# Mutations in a nanobody designed against Excise

The target is Excise: MHQNGVVDELITSTCAGQILKKSGRTVVRHAEAGRIPIAARLPGPNGAYLFSRHVIEELARTLAVAS

The starting nanobody: QWQLVESGGGLVQAGGSLRLSCTASGFTISDYNMGWYRQTAGNEREWVAFILTSGTTVYADSVKGRFTISRDNAKNTVYLQMNSLKPEDTAVYYCAAIDPDLSYISWGQGTPVTVSS

Structure prediction before any mutation:
């Protein structure tokens, strides 16, 4: 099964950073500022942010054009 | 020089619908990722819906199937159609323009929405 649609679209800030060519810490800062939509947050006071791979890939395309 | 002006908020009964509008001046909305956010008293502002420069739309799980973000580039306006409203949708709704390079975000002043049971 290589079709990873809806369920497999959640990724970590580190993985999102690899796609965006930014550090995971920078991705978190952008998310907290409202610049990147957060798909989910893991439970707990310091729960990690999760992102949609599709959305992160679309954002990466806009960054490549703006370059 | 830049402004985002929201309108369309108000009081509506549960199950009802509202359409929020966000008109931009001083810039072209199709060059930006546009979003709607909402905030309740005592809580952080939360993301509701995005429309990216590509036209791709993304929704928070709590609003999927009920809310629709769209844009009309000729009117330089972004809309949020809110259907099947619930009391938990009560919030101040904010429009935002996100730099596609992610360097900054510009906020509107907000429009209050109250959903009564």
């Amino acid at each position: 099964m290589h079709q990873n649609g809806v369920v497999d679209e959640l990724i970590t800030s580190t993985c999102a950073g690899q796609i965006l060519k930014k550090s995971g810490r920078t991705v978190v800062r952008h998310a907290e500022a409202g610049r990147i939509p957060i798909a989910a947050r893991l439970p707990g006071p310091n729960g990690a942010y999760l992102f949609s791979r599709h959305v992160i890939e679309e954002l990466a395309r806009t960054l490549a054009v703006a370059s | 020089q830049w402004q985002l002006v929201e309108s369309g908020g108000g009081l509506v009964q549960a199950g009802g619908s509202l359409r929020l509008s966000c008109t931009a001046s001083g810039f072209t909305i199709s060059d930006y990722n546009m979003g709607w956010y909402r905030q309740t008293a005592g809580n952080e502002r939360e993301w509701v819906a995005f429309i990216l420069t590509s036209g791709t739309t993304v929704y928070a799980d709590s609003v999927k199937g009920r809310f629709t973000i769209s844009r009309d580039n000729a009117k330089n306006t972004v809309y949020l159609q809110m259907n099947s409203l619930k009391p938990e949708d009560t919030a101040v709704y904010y429009c935002a323009a996100i730099d596609p390079d992610l360097s900054y975000i510009s906020w509107g002043q907000g429009t209050p929405v109250t959903v009564s049971s």

All structures and outcomes here are computed predictions, untested by experiment.

## L52K/S54R

The first candidate changes two binder residues in CDR2: Leu52, which rests against target Glu58, and Ser54, which hydrogen-bonds to it. The variant is predicted to bind worse than the starting design, which remains the current lead. No reliable pose emerges, so the cause is unclear, but positive charges near a glutamate evidently do not guarantee a gain.

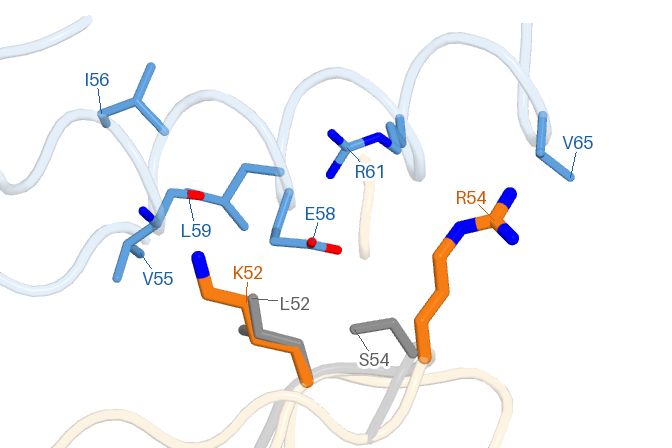
L52K/S54R overlaid on the earlier pose near target Glu58 and Arg61, with old side chains gray, new ones orange and target residues blue. Here and below, any dashes link polar atoms that lie close in one sampled model; the discussion ignores those that don't recur across predictions.

## T56H/L102R

Binder Thr56 touches target Glu58. Leu102, in CDR3, nestles among target His30, Arg35, Ile36 and Leu63, its backbone hydrogen-bonding to the first two. Here T56H/L102R lowers predicted binding. The binder's placement becomes uncertain; arginine may suit the leucine's partly nonpolar niche poorly, though either mutation could be responsible.

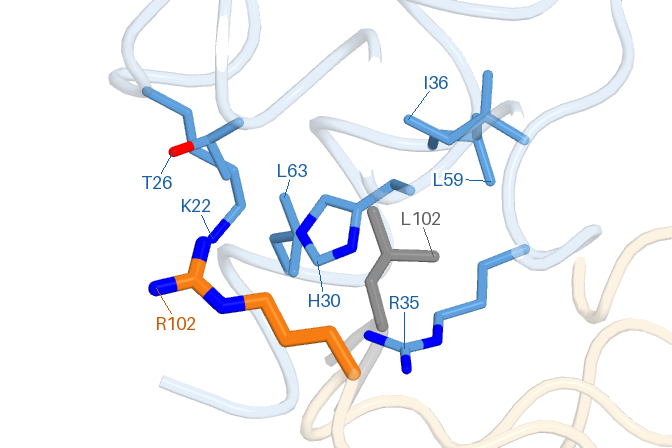
L102R overlaid on the earlier pose near target His30, Arg35 and Ile36.

## L102K

This candidate changes only that leucine, to lysine. For the L102K variant, predicted affinity falls relative to the current lead. No dependable pose is found. A likely cost is confining a positive charge beside target Ile36 and the like-charged Arg35.

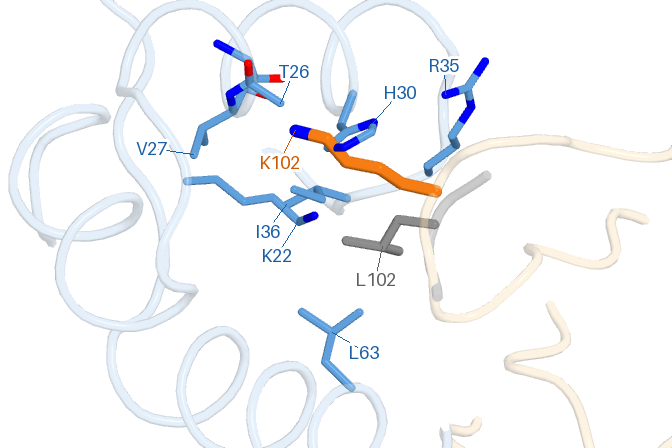
L102K overlaid on the earlier pose near target Arg35, Ile36 and Leu63.

## T53L

Binder Thr53, in CDR2, only grazes target Thr62. With T53L, the binder is predicted to hold the target about as tightly. Leucine packs against Thr62, and binder Pro100 reaches target Ala66, but these contacts seem to add little. The mutation is not kept.

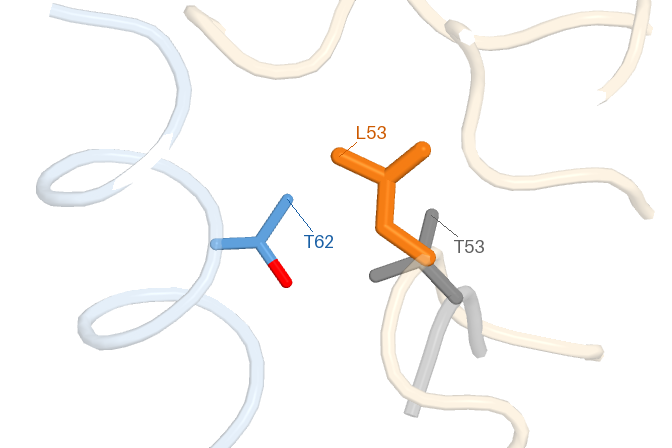
T53L beside target Thr62.

## T57I/S103E

Binder Thr57 has no lasting contact with the target, and Ser103 just brushes target Arg35. The modelled interaction with the T57I/S103E variant is essentially unaffected. Ile57 finds no partner and Glu103 scarcely reaches Arg35, which probably explains the indifference. The lead stands.

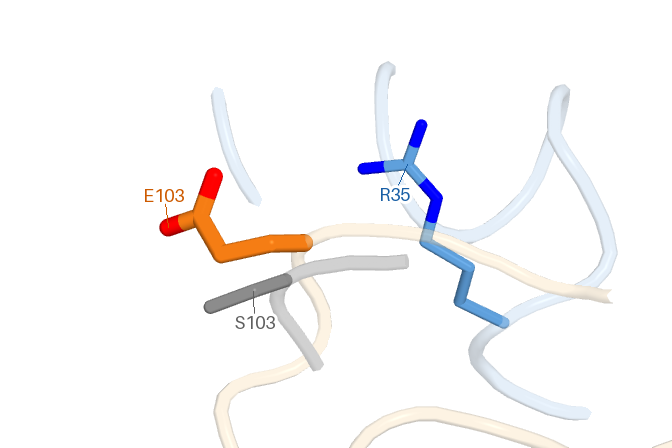
S103E beside target Arg35.

## S54N/L102N

Asparagine replaces both binder Ser54, the hydrogen-bond partner of target Glu58, and Leu102, which lies against target Ile36. The variant's computed affinity is lower than the current lead's. Its pose is unresolved. Losing nonpolar packing at 102 is a plausible cause, but cannot be separated from the change at 54.

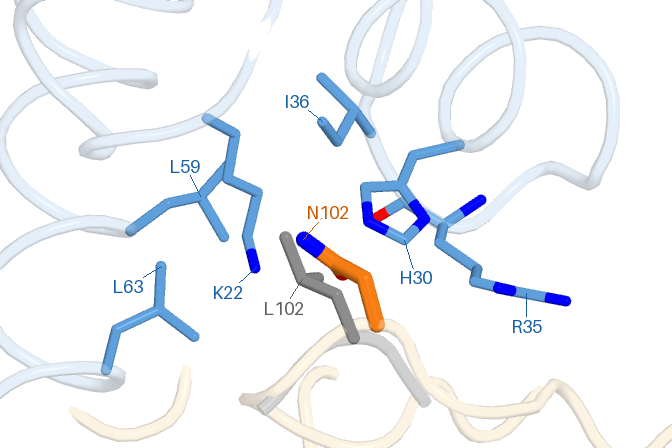
L102N overlaid on the earlier pose near target His30, Ile36 and Leu63.

## L52Y/S103Y

Tyrosines replace binder Leu52, next to target Glu58, and Ser103, at the edge of target Arg35. The L52Y/S103Y variant is expected to bind worse. No clear binding geometry results; a bulky ring might crowd position 52, although Tyr103 may also contribute.

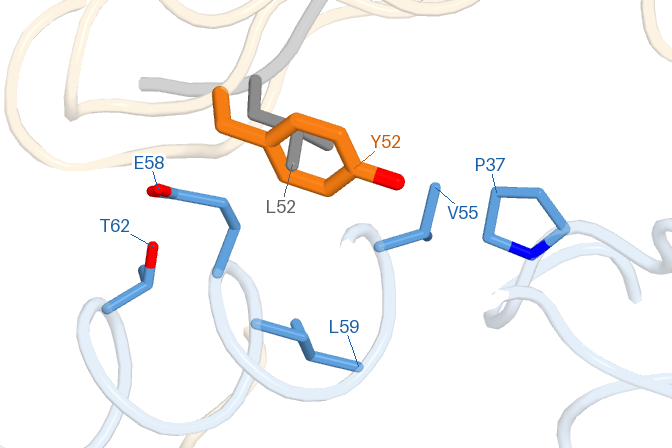
L52Y near target Val55, Glu58 and Leu59.

## N33H

Binder Asn33, in CDR1, makes only glancing contact with target Leu59 and Thr62. Here N33H raises predicted binding, and the candidate becomes the current lead. His33 packs against both residues and hydrogen-bonds to Thr62. Its ring seems suited to this mixed surface, offering a flat face to the leucine and a polar nitrogen to the threonine.

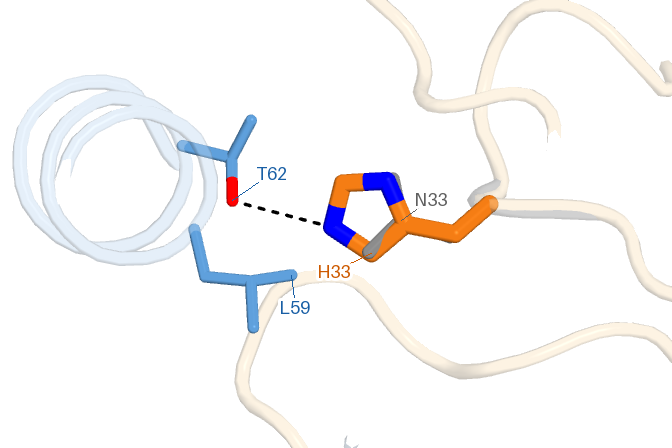
N33H beside target Leu59 and Thr62.

## H33L

Leucine now replaces the binder histidine that engages target Leu59 and Thr62. Predicted affinity for the H33L variant falls sharply, so His33 stays. There is no trustworthy pose to inspect, but a leucine side chain cannot hydrogen-bond, suggesting that nonpolar bulk alone is insufficient here.

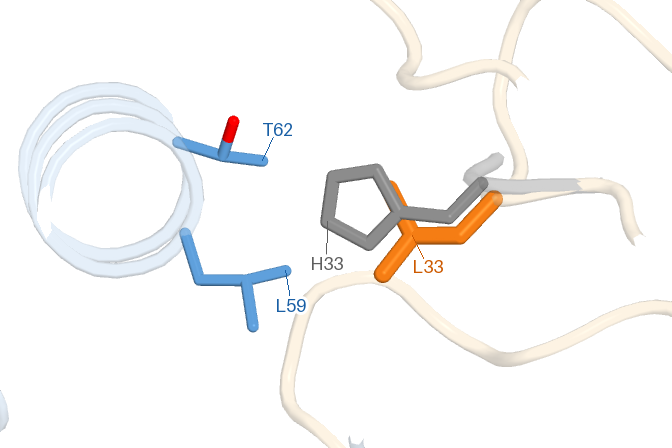
H33L beside target Leu59 and Thr62.

## P100Y

Binder Pro100 hydrogen-bonds through its backbone to target Thr62. With P100Y, the modelled binder appears to hold the target less tightly, and its position is poorly defined. Proline restricts backbone rotation and may keep CDR3 shaped for that bond.

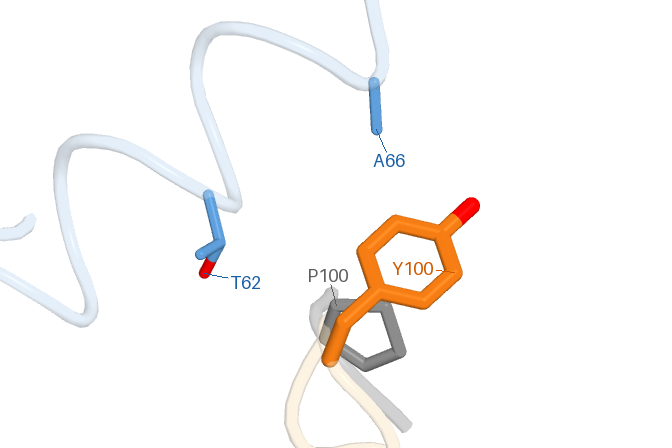
P100Y near target Thr62 and Ala66.

## T53I/S103E

Binder Thr53 and Ser103 lightly touch target Thr62 and Arg35, respectively. The predicted interaction benefits from T53I/S103E, and both mutations join the current lead. Ile53 packs against Thr62, while Glu103 forms a salt bridge with target Lys22. The backbone of binder Asp101 also bonds to Lys22, and binder Leu102 trades packing against target Arg35 for Leu20. Either added packing or charge pairing could account for the gain.

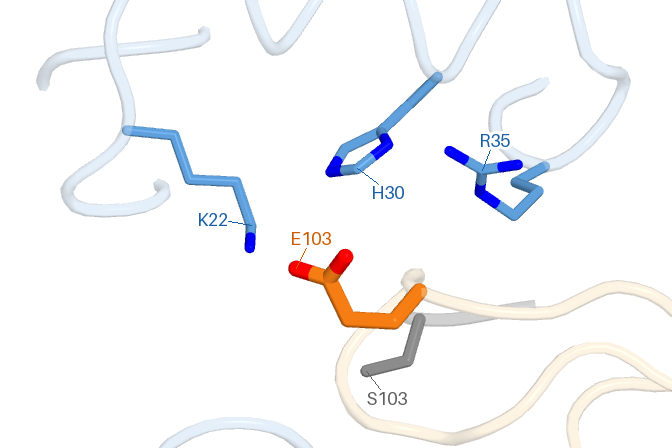
S103E near target Lys22, His30 and Arg35.

## I53T

This candidate returns binder Ile53, which lies against target Thr62, to threonine while keeping Glu103. Its computed affinity is lower than the current lead's, so Ile53 is retained. The Thr62 contact fades, and binder Asp101 loses its bond to target Lys22. Isoleucine thus contributes in its own right. Since leucine was neutral earlier, the benefit may depend on isoleucine's branching or on the accompanying His33 and Glu103.

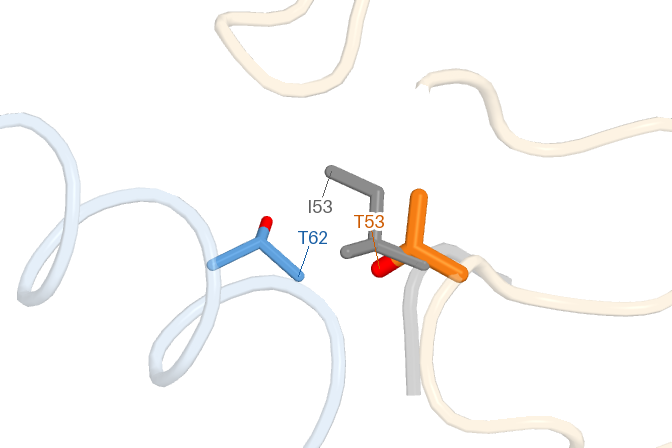
I53T beside target Thr62.

## F50R/I53L

Binder Phe50, in CDR2, lies against target Pro37, and Ile53 against target Thr62. The F50R/I53L variant is predicted to bind far worse, with no settled pose. Replacing an aromatic contact to proline with a charge is probably costly, although the loss of Ile53 may matter too.

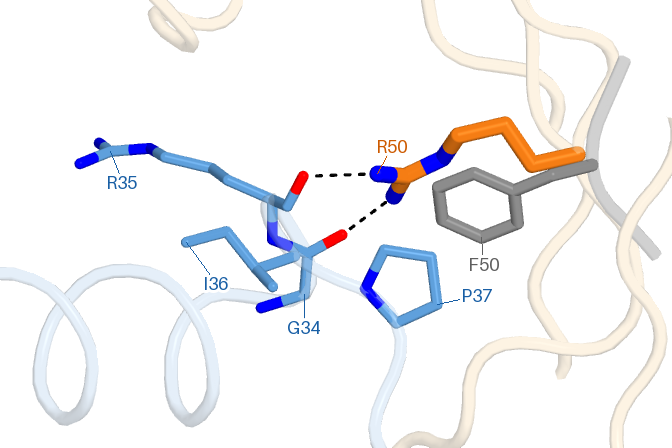
F50R near target Arg35, Ile36 and Pro37.

## F50D/I105W

Binder Phe50, on target Pro37, now changes together with Ile105, a CDR3 residue covering target Gly34 and Arg35. Here F50D/I105W greatly lowers predicted binding. The complex cannot be modelled with confidence. Aspartate against a nonpolar surface and an oversized tryptophan are both possible causes.

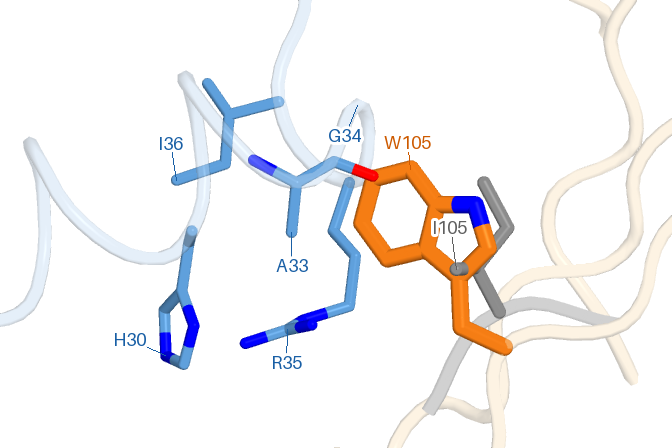
I105W overlaid on the earlier pose near target Ala33, Gly34 and Arg35.

## L102N

In the current lead, binder Leu102 sits among target Leu20, His30 and Ile36. For L102N alone, predicted affinity falls steeply, and no convincing pose remains. Asparagine resembles leucine in shape but is polar, so this result, like the lysine one, points to a need for a hydrophobic side chain.

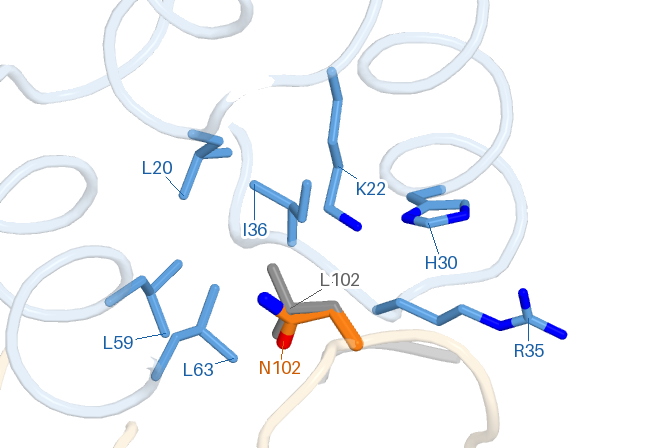
L102N among target Leu20, His30 and Ile36.

## F50G/I105Q

This candidate removes the binder's Phe50 ring from target Pro37 and replaces Ile105 beside target Gly34 and Arg35. With F50G/I105Q, the binder is expected to hold the target less tightly. Gln105 hydrogen-bonds to target Arg35 and the Ala33 backbone, but Gly50 has no stable contact, and binder Trp47 loses a bond to the backbone of target Ile38. The new polar bonds apparently fail to repay these losses.

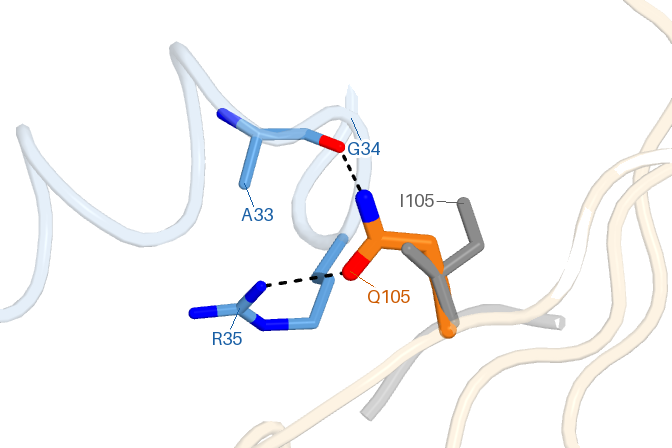
I105Q beside target Ala33, Gly34 and Arg35.

## L52A

Binder Leu52, resting against target Glu58, is shortened to alanine. The predicted interaction benefits greatly, and L52A enters the current lead. Ala52 still touches Glu58, but the pose shifts: binder Trp47 gains packing with target Ala39 and Val55, and Phe50 moves from target Pro37 to Val55. Binder Tyr37 gives up packing against target Gly34, and Trp47 its bond to target Ile38. The smaller side chain probably lets the aromatic residues settle more favorably, consistent with the poorer results of candidates carrying lysine or tyrosine here.

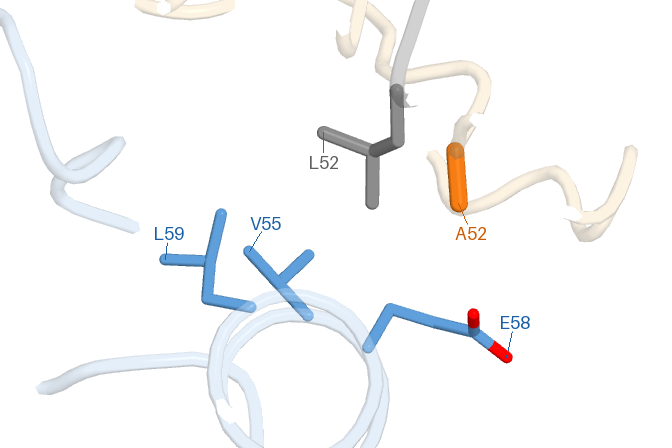
L52A near target Val55, Glu58 and Leu59.

## S54Y/T56K

Binder Ser54 and Thr56 now both hydrogen-bond to target Glu58. The S54Y/T56K variant's computed affinity is far lower than the current lead's. Tyr54 lies against target Arg61 and Thr62, and Lys56 against target His54 and Glu58, without a salt bridge. Both hydrogen bonds are gone, suggesting that the carboxylate prefers short, well-placed hydroxyl donors.

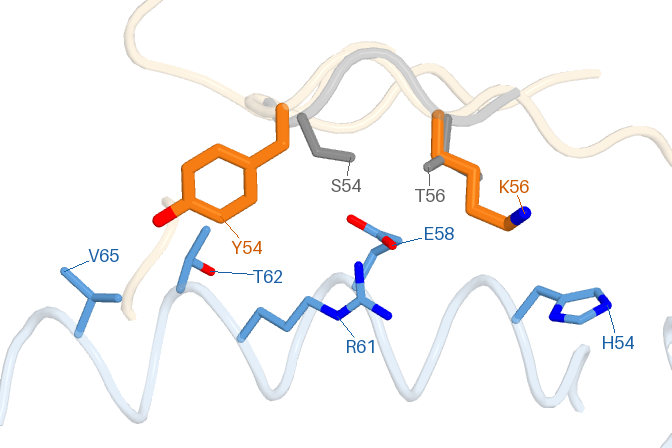
S54Y/T56K near target His54, Glu58, Arg61 and Thr62.

## S54F

Here only binder Ser54, one of those partners of target Glu58, is replaced. The S54F variant is predicted to bind worse and is set aside. Phe54 packs against target Arg61 and Thr62, and binder Leu102 gains contact with target Leu63, but the lost hydrogen bond seems to be worth more.

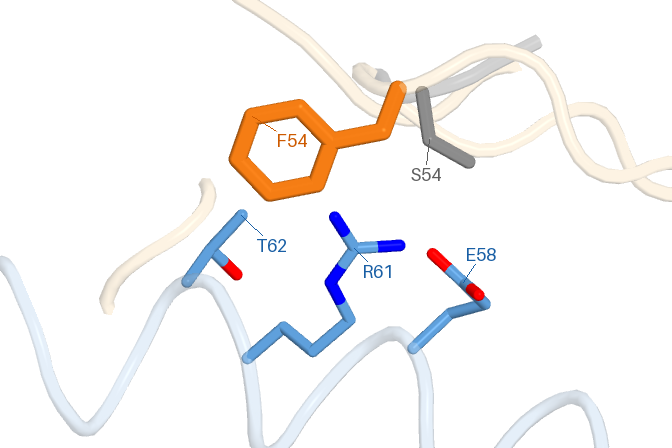
S54F near target Glu58, Arg61 and Thr62.

## N33H/L52A/T53I/S103E

The best design carries these four mutations and is predicted to bind far better than the start, with a confidently modelled interface.

Its sequence: QWQLVESGGGLVQAGGSLRLSCTASGFTISDYHMGWYRQTAGNEREWVAFIAISGTTVYADSVKGRFTISRDNAKNTVYLQMNSLKPEDTAVYYCAAIDPDLEYISWGQGTPVTVSS

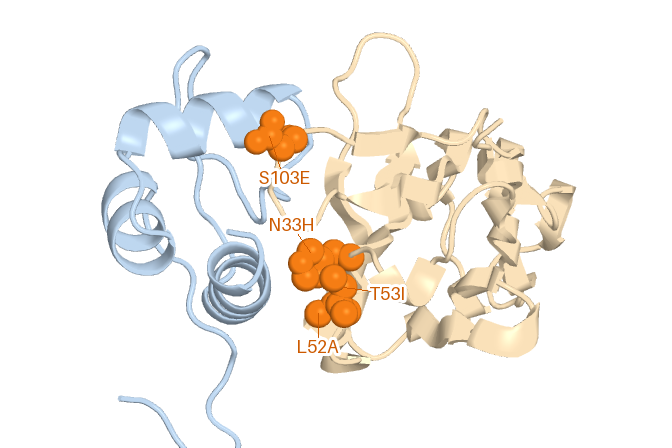
The final complex, with the target pale blue, the binder pale orange and side chains that differ from the start as orange spheres.

## What Excise wants from a binder

The predictions favor nonpolar anchors: binder Trp47 and Phe50 around target Val55, Leu102 against target His30, Ile36 and Leu59, and Ile98 and Ile105 along target Arg35. A small residue at binder position 52 appears to help the aromatic pair settle.

Around these, they favor precisely placed polar groups. Binder Ser54 and Thr56 offer hydroxyls to target Glu58, and binder Tyr37 bonds to the backbone of target Gly34. Target Thr62 is best served by the binder's His33, Ile53 and Pro100 backbone. The value of Glu103 is less certain, as its salt bridge is absent from the final model.

The predictions argue against charged or polar residues at binder position 102, leucine at 33, tyrosine at 100 and aromatic rings at 54. Replacing Phe50 or enlarging residue 52 also looks unfavorable, though those changes were tried only alongside other mutations.